User: The target is a helix-turn-helix transcriptional regulator from Streptomyces.

Target sequence: MPPVRTSNNRTLRDIAGEAREVIERGVEDPDISPVLIARTLGISVRTLHRSFSTTGESVMALVRRRRLQKAHEDLVQSGDIAKVSEIAARWLFSDASHFIRNFKSIYGATPAAYLRSLKNTRDS

Starting nanobody, numbered sequentially along the chain: EVQLVESGGGVVQPGGSLRLSCVASRITVSTVIMAWYRQTPGNQRDWLATIFTTGNTIYADSVKGRFTVSRDNAKNTVYLQMNSLRPEDTALYYCRDLRYNYWGQGTLVTVSS

Computed backbone of the complex, before any changes:
């Protein structure tokens, strides 16, 4: 008879998937951290980091990337560059400069330039 | 100082339902991430469900579709609704505050015919 599996018998791939779901559902929460995610899943922080070792992206890099994606959605939906500081704060970037640098790194332009390019495309 | 008190456990037949309560004092449940765990004899505590400050929820695969976590901010209480209970759900159930790391004392659920 095969032994009864407990939740502690999860593979590293299983753990990475669970962590991604925690991040997806909790991305707006300021308390999200490797410690909190590991606590949620009942694992050590070391095991959490190991589950991400082959993904090319650390746990907190994923959190930041998902927050940046949410901020991008908010920016596009508002269409209003005056909202940049508010959006940065909502998605827990430490200041607008940090947000602008991360946004530019991913989307190829500052938030202001990005919005102008969208408006020009739509208007043309 | 912070207290989490679980209640609502008991004996139920397979297929039955129970609702567990976790009443908090000296923290406001809407301002922290709250979670439910269970422990079977001889095993570590297993995570079951989490409710985020936003109200978003997430579940372990073993209980997805059967268990629902919710919150009543006026009563400063978090609930775990457990449906379609199975003998393997027999355990001591705990709530936990994930920000300050407080645990309740647990409430026992026994599922047996």

Advisor: All structures and binding effects here come from computer modelling, so none should be taken as an experimental result.

User: The first trial makes I33→V in the nanobody's CDR1 and I58→L in CDR2. What happens?

Advisor: The pair is predicted to impair binding. In the starting design, I33 rests against the target's D29 and L36, and I58 against its helix residues E21, V22 and R25. The variant has no reliable pose, so even these conservative changes may disturb the fit, though either could be responsible. The starting design remains the baseline.

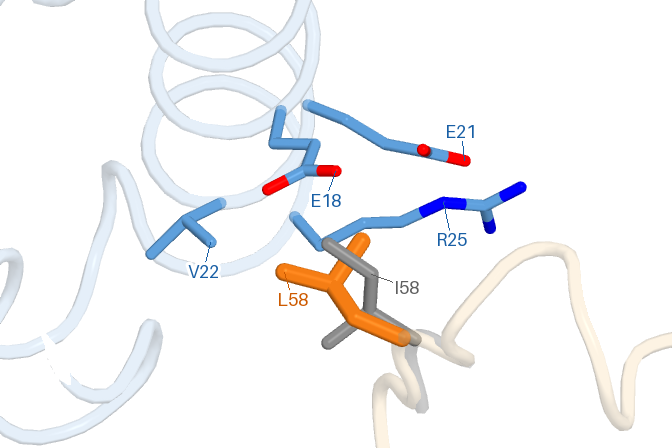
I58→L overlaid on the earlier pose near target E18, E21, V22 and R25, with the old side chain gray, the new one orange and target residues blue. Dashes in these pictures mark polar contacts in a single prediction; a bond that most other predictions lack is treated as absent in the text.

User: What about T53→L in CDR2 with R96→Y in CDR3?

Advisor: The modelled interaction gets weaker. T53 hydrogen-bonds to the target's loop residue D29 through both backbone and side chain, while R96 hydrogen-bonds to the backbone of target R39. Leucine lacks threonine's hydroxyl, and tyrosine lacks arginine's flexible reach. Either loss could matter, but the variant cannot be placed with confidence, and both changes are dropped.

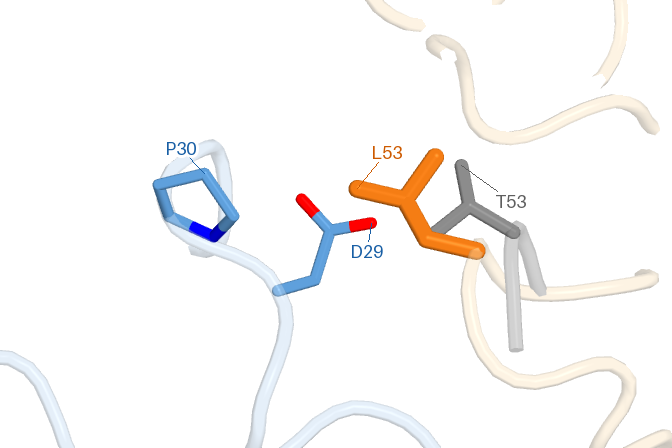
T53→L beside target D29 and P30.

User: And T53→H together with R99→Y in CDR3?

Advisor: This variant is predicted to bind more weakly, and its position on the target is uncertain. Histidine puts a bulky ring where T53's hydroxyl meets target D29. Tyrosine removes the positive charge that lets R99 form a salt bridge with target D31. Both are plausible costs, and the baseline stays.

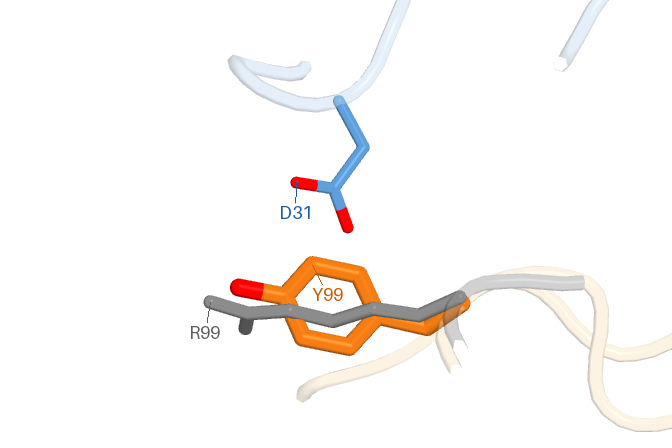
R99→Y overlaid on the earlier pose near target D31.

User: What does F52→S in CDR2 do alone?

Advisor: It is predicted to impair binding. The F52 ring lies against target V22, R25 and G26, where glycine's lack of a side chain lets a ring approach the helix closely. Small, polar serine probably leaves that surface uncovered, although there is no dependable pose to confirm it. F52 is kept.

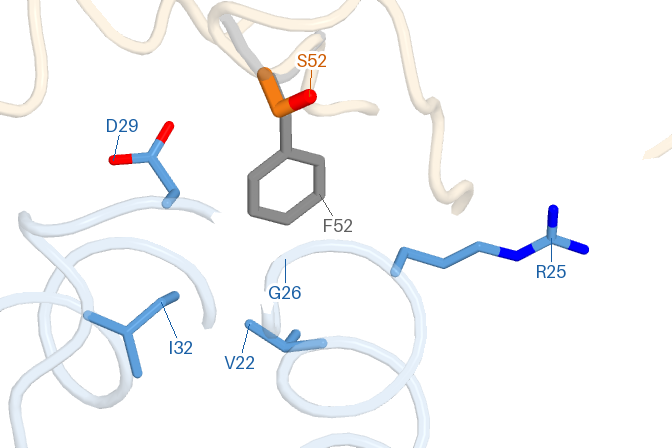
F52→S overlaid on the earlier pose among target V22, R25, G26, D29 and I32.

User: Suppose F52→I is combined with I58→S.

Advisor: The modelled interaction weakens, and no clear binding pose emerges. Both original residues cover target V22 and R25. Isoleucine keeps position 52 hydrophobic but gives up the flat ring, and serine removes most of the nonpolar surface at 58. Packing along this helix probably suffers, and neither change is retained.

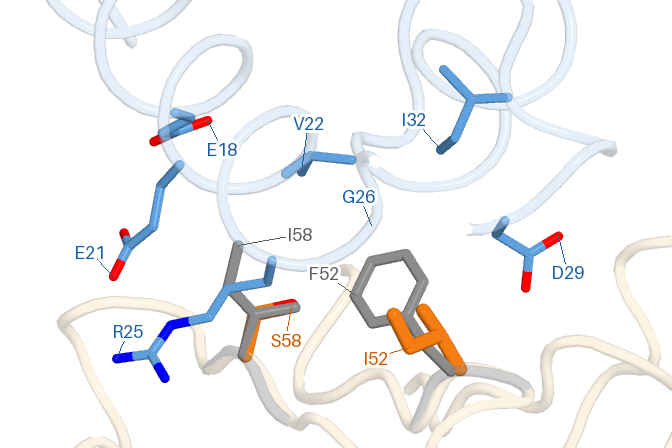
F52→I and I58→S overlaid on the earlier pose near target E18, E21, V22, R25, G26, D29 and I32.

User: How do Y100→I and N101→D in CDR3 fare?

Advisor: Together they are predicted to improve binding. Y100 has no consistent contact with the target, while N101 leans on target R39. Afterwards, I100 and D101 each only graze R39, so the contacts do not explain the gain. A negative charge near that arginine may help, but neither change is tested alone. Both enter the baseline.

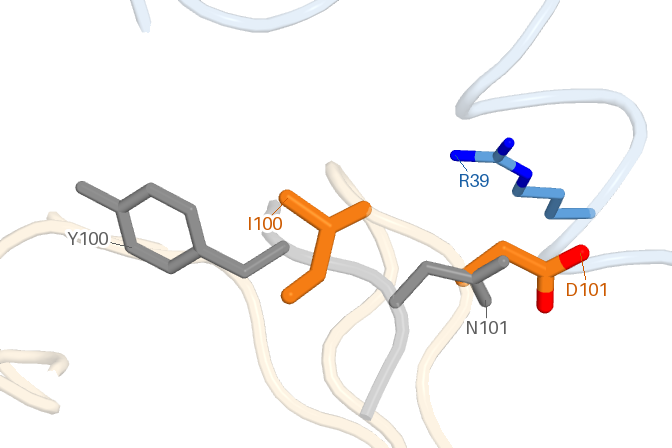
N101→D and Y100→I beside target R39.

User: Next is T31→K in CDR1 with R99→K. What is the result?

Advisor: The variant is predicted to bind more tightly. The nanobody's residue 31 only brushes target D31, before and after. In the current baseline, R99 just makes a backbone hydrogen bond to target R39; K99 keeps that bond and also lies against D31, forming a salt bridge. That pairing is a plausible source of the gain, though K31 also adds positive charge nearby. Both changes carry forward.

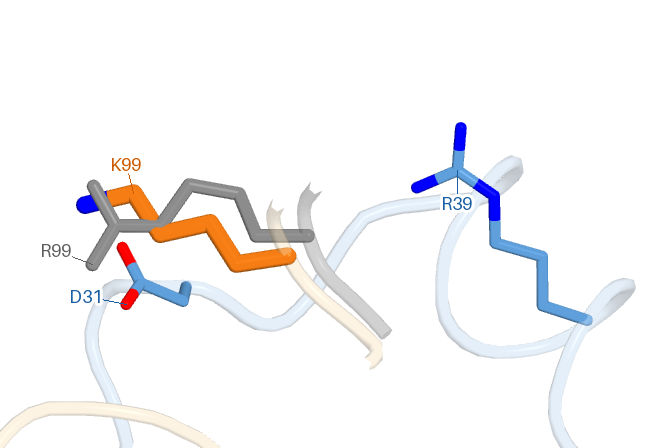
R99→K with target D31 and R39.

User: What about T50→R in CDR2 and L98→Y in CDR3?

Advisor: The modelled interaction gets much weaker. T50 makes only glancing contact with target T40, while L98 nestles against target L36 and R39 and hydrogen-bonds to R39 through its backbone. Both replacements are larger, and arginine adds positive charge near R39. Crowding or repulsion is possible, but the pose is too uncertain to tell. The baseline is unchanged.

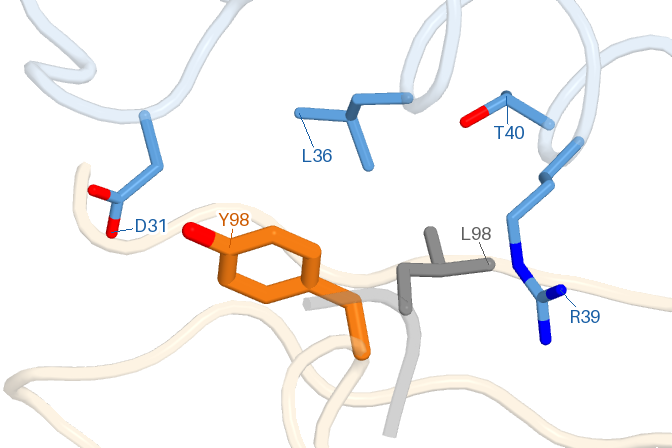
L98→Y near target D31, L36, R39 and T40.

User: And I58→V by itself?

Advisor: It is predicted to improve binding greatly. Valine touches the same target residues as isoleucine, E21, V22 and R25, with one carbon fewer. Elsewhere, the framework residue W47 gains contact with target L41, and K99 loses its backbone hydrogen bond to R39. The smaller side chain may let the nanobody settle more snugly against the helices. V58 joins the baseline.

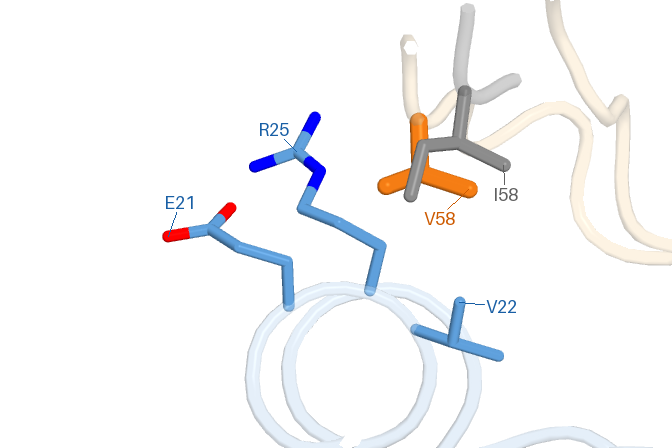
I58→V against target E21, V22 and R25.

User: What happens with T53→N and V58→I?

Advisor: The design is predicted to bind far more weakly. N53 still touches target D29 but loses the hydrogen bonds T53 makes, while I58 meets the same residues as V58. K99 regains its backbone bond to target R39, but W47 loses target L41, F52 loses target I32, and the framework's Y37 loses a hydrogen bond to the target's T40 backbone. Restoring isoleucine undoes a favorable change, so asparagine's share of the cost is unclear. Neither is kept.

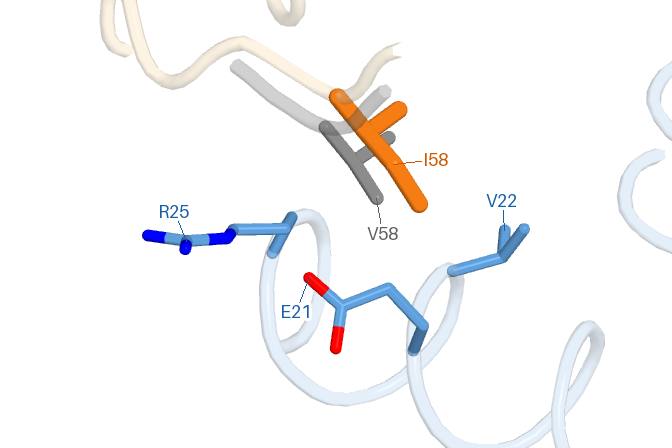
V58→I beside target E21, V22 and R25.

User: What does K99→T do?

Advisor: It is predicted to impair binding severely, leaving no trustworthy pose. K99 reaches target D31 and pairs with its negative charge. Threonine is short and neutral, so it cannot form that salt bridge. Because this change stands alone, it is good evidence that the lysine matters, and K99 stays.

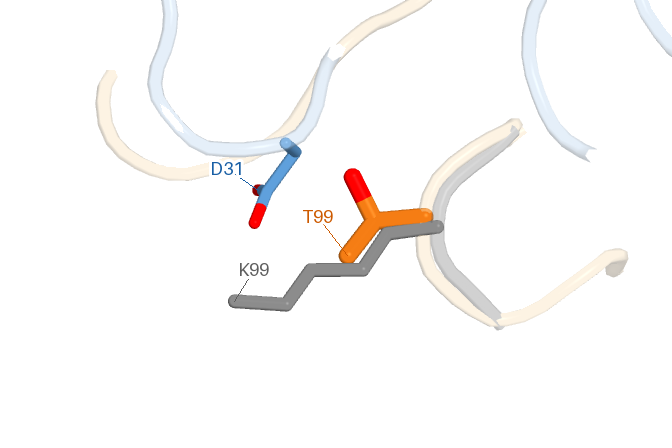
K99→T overlaid on the earlier pose near target D31.

User: How about V58→I with K99→H?

Advisor: Here the modelled interaction is far weaker, and the nanobody's placement is unresolved. Isoleucine restores the extra bulk against target E21, V22 and R25. Histidine, shorter than lysine and mostly uncharged at neutral pH, is an unlikely substitute in the salt bridge to target D31. Both may contribute, and the baseline holds.

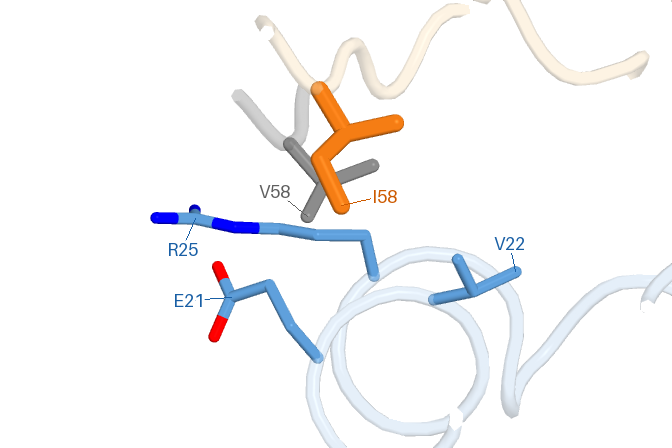
V58→I near target E21, V22 and R25.

User: And F52→H with L98→V?

Advisor: Much weaker binding is predicted. In this baseline, F52 spans target V22, R25, G26, D29 and I32, and L98 fits against target L36, R39 and T40. Histidine offers a smaller, more polar ring, and valine has less reach than leucine. Both patches may lose nonpolar contact, though no firm pose shows this. The changes are discarded.

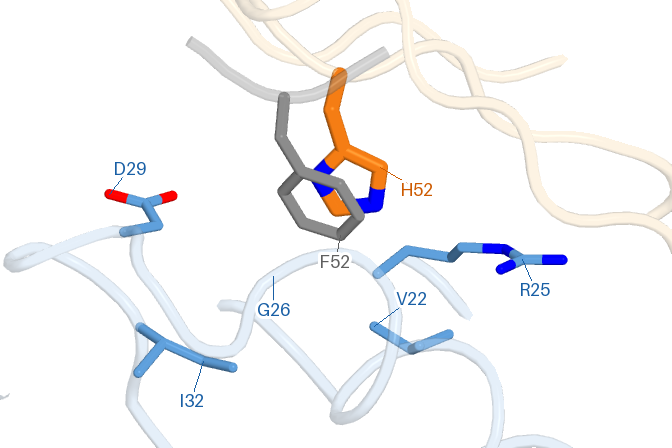
F52→H among target V22, R25, G26, D29 and I32.

User: What comes of F52→L with D101→G?

Advisor: The modelled interaction weakens sharply, with no convincing pose. Leucine is hydrophobic but lacks the broad face that F52 lays between the target's helix and loop. In the current baseline, D101 forms a salt bridge with target R39, which glycine cannot make. The two effects cannot be separated, and F52 and D101 remain.

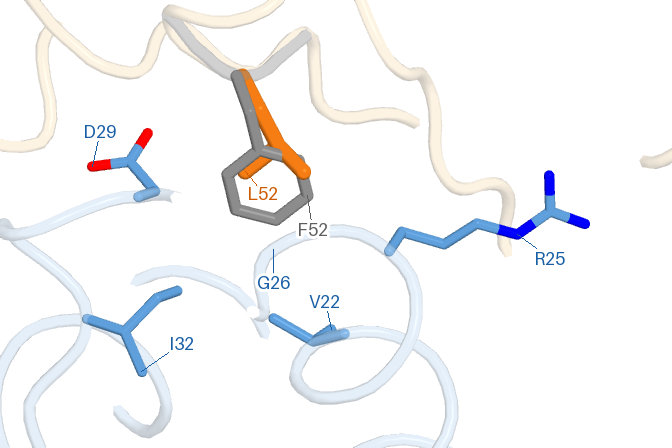
F52→L near target V22, R25, G26, D29 and I32.

User: What about V58→P with K99→R?

Advisor: This pair is predicted to bind much more weakly, and its pose is unreliable. Proline restricts the backbone and may distort the strand that holds V58 against target E21, V22 and R25. Arginine keeps the positive charge facing target D31, and forms a salt bridge there in the starting design. That makes proline the likelier cause, without proving it. The baseline stays.

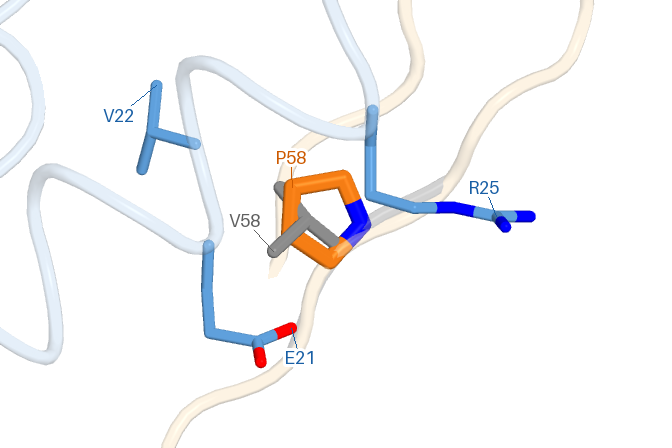
V58→P overlaid on the earlier pose near target E21, V22 and R25.

User: What does N56→S in CDR2 do?

Advisor: Predicted binding is about the same. Asparagine hydrogen-bonds to the backbone of target R25, and serine does too, suggesting that either small polar side chain can do the job. With no clear gain, the baseline keeps N56.

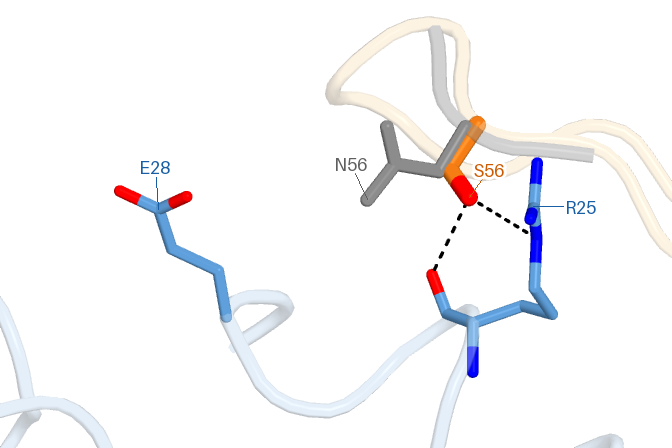
N56→S beside target R25 and E28.

User: And R96→A?

Advisor: The modelled interaction becomes much weaker. R96 lies along target R39 and hydrogen-bonds to its backbone, despite the nearby like charges. Alanine removes that repulsion but makes no lasting contact with the target. The packing and hydrogen bond apparently outweigh the electrostatic cost, perhaps helped by D101 offsetting the charge. R96 is retained.

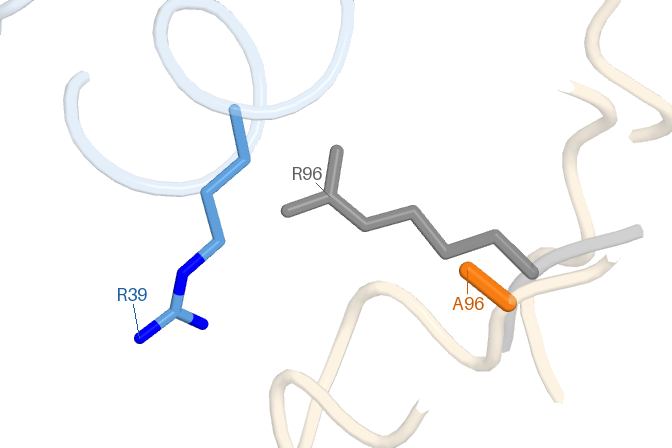
R96→A beside target R39.

User: Which design is best overall?

Advisor: It is the baseline reached with I58→V, which also carries T31→K, R99→K, Y100→I and N101→D. It is predicted to bind far more tightly than the starting nanobody, and its interface is modelled with confidence.

Final sequence: EVQLVESGGGVVQPGGSLRLSCVASRITVSKVIMAWYRQTPGNQRDWLATIFTTGNTVYADSVKGRFTVSRDNAKNTVYLQMNSLRPEDTALYYCRDLKIDYWGQGTLVTVSS

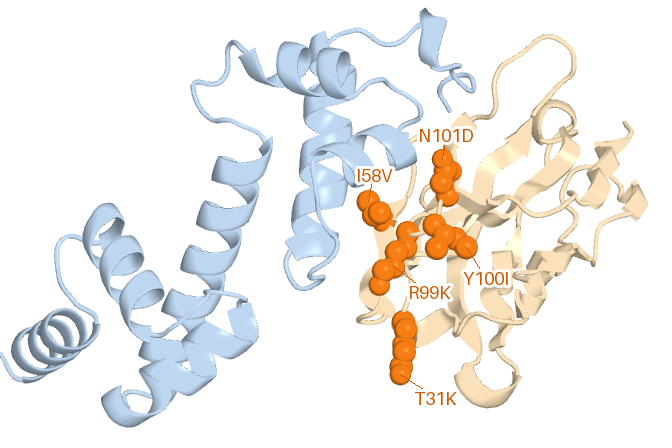
The whole final complex, with the target pale blue, the nanobody pale orange and side chains that differ from the start as orange spheres.

User: What does this target want from a binder?

Advisor: Along the target helix bearing E21, V22, R25 and G26, the predictions favor closely fitted nonpolar side chains: phenylalanine at binder position 52 and a compact valine at 58. Position 56 accepts asparagine or serine to bond with the R25 backbone.

At the target's acidic loop, they favor a hydrogen-bonding threonine at 53 for D29 and a long, positively charged side chain at 99, here lysine, for D31. T53 is only ever changed alongside another residue, so its importance is less certain.

Around target L36, R39, T40 and L41, the favored design supplies hydrophobic contact from I33, W47 and L98, hydrogen bonds to the target backbone from Y37 and R96, and a salt bridge from D101 to R39.

The clearest things to avoid, according to single-change predictions, are serine at 52, isoleucine in place of valine at 58, threonine at 99 and alanine at 96. Paired changes also caution against other replacements for F52, proline at 58 and added bulk at 50 and 98, although their individual effects remain unresolved.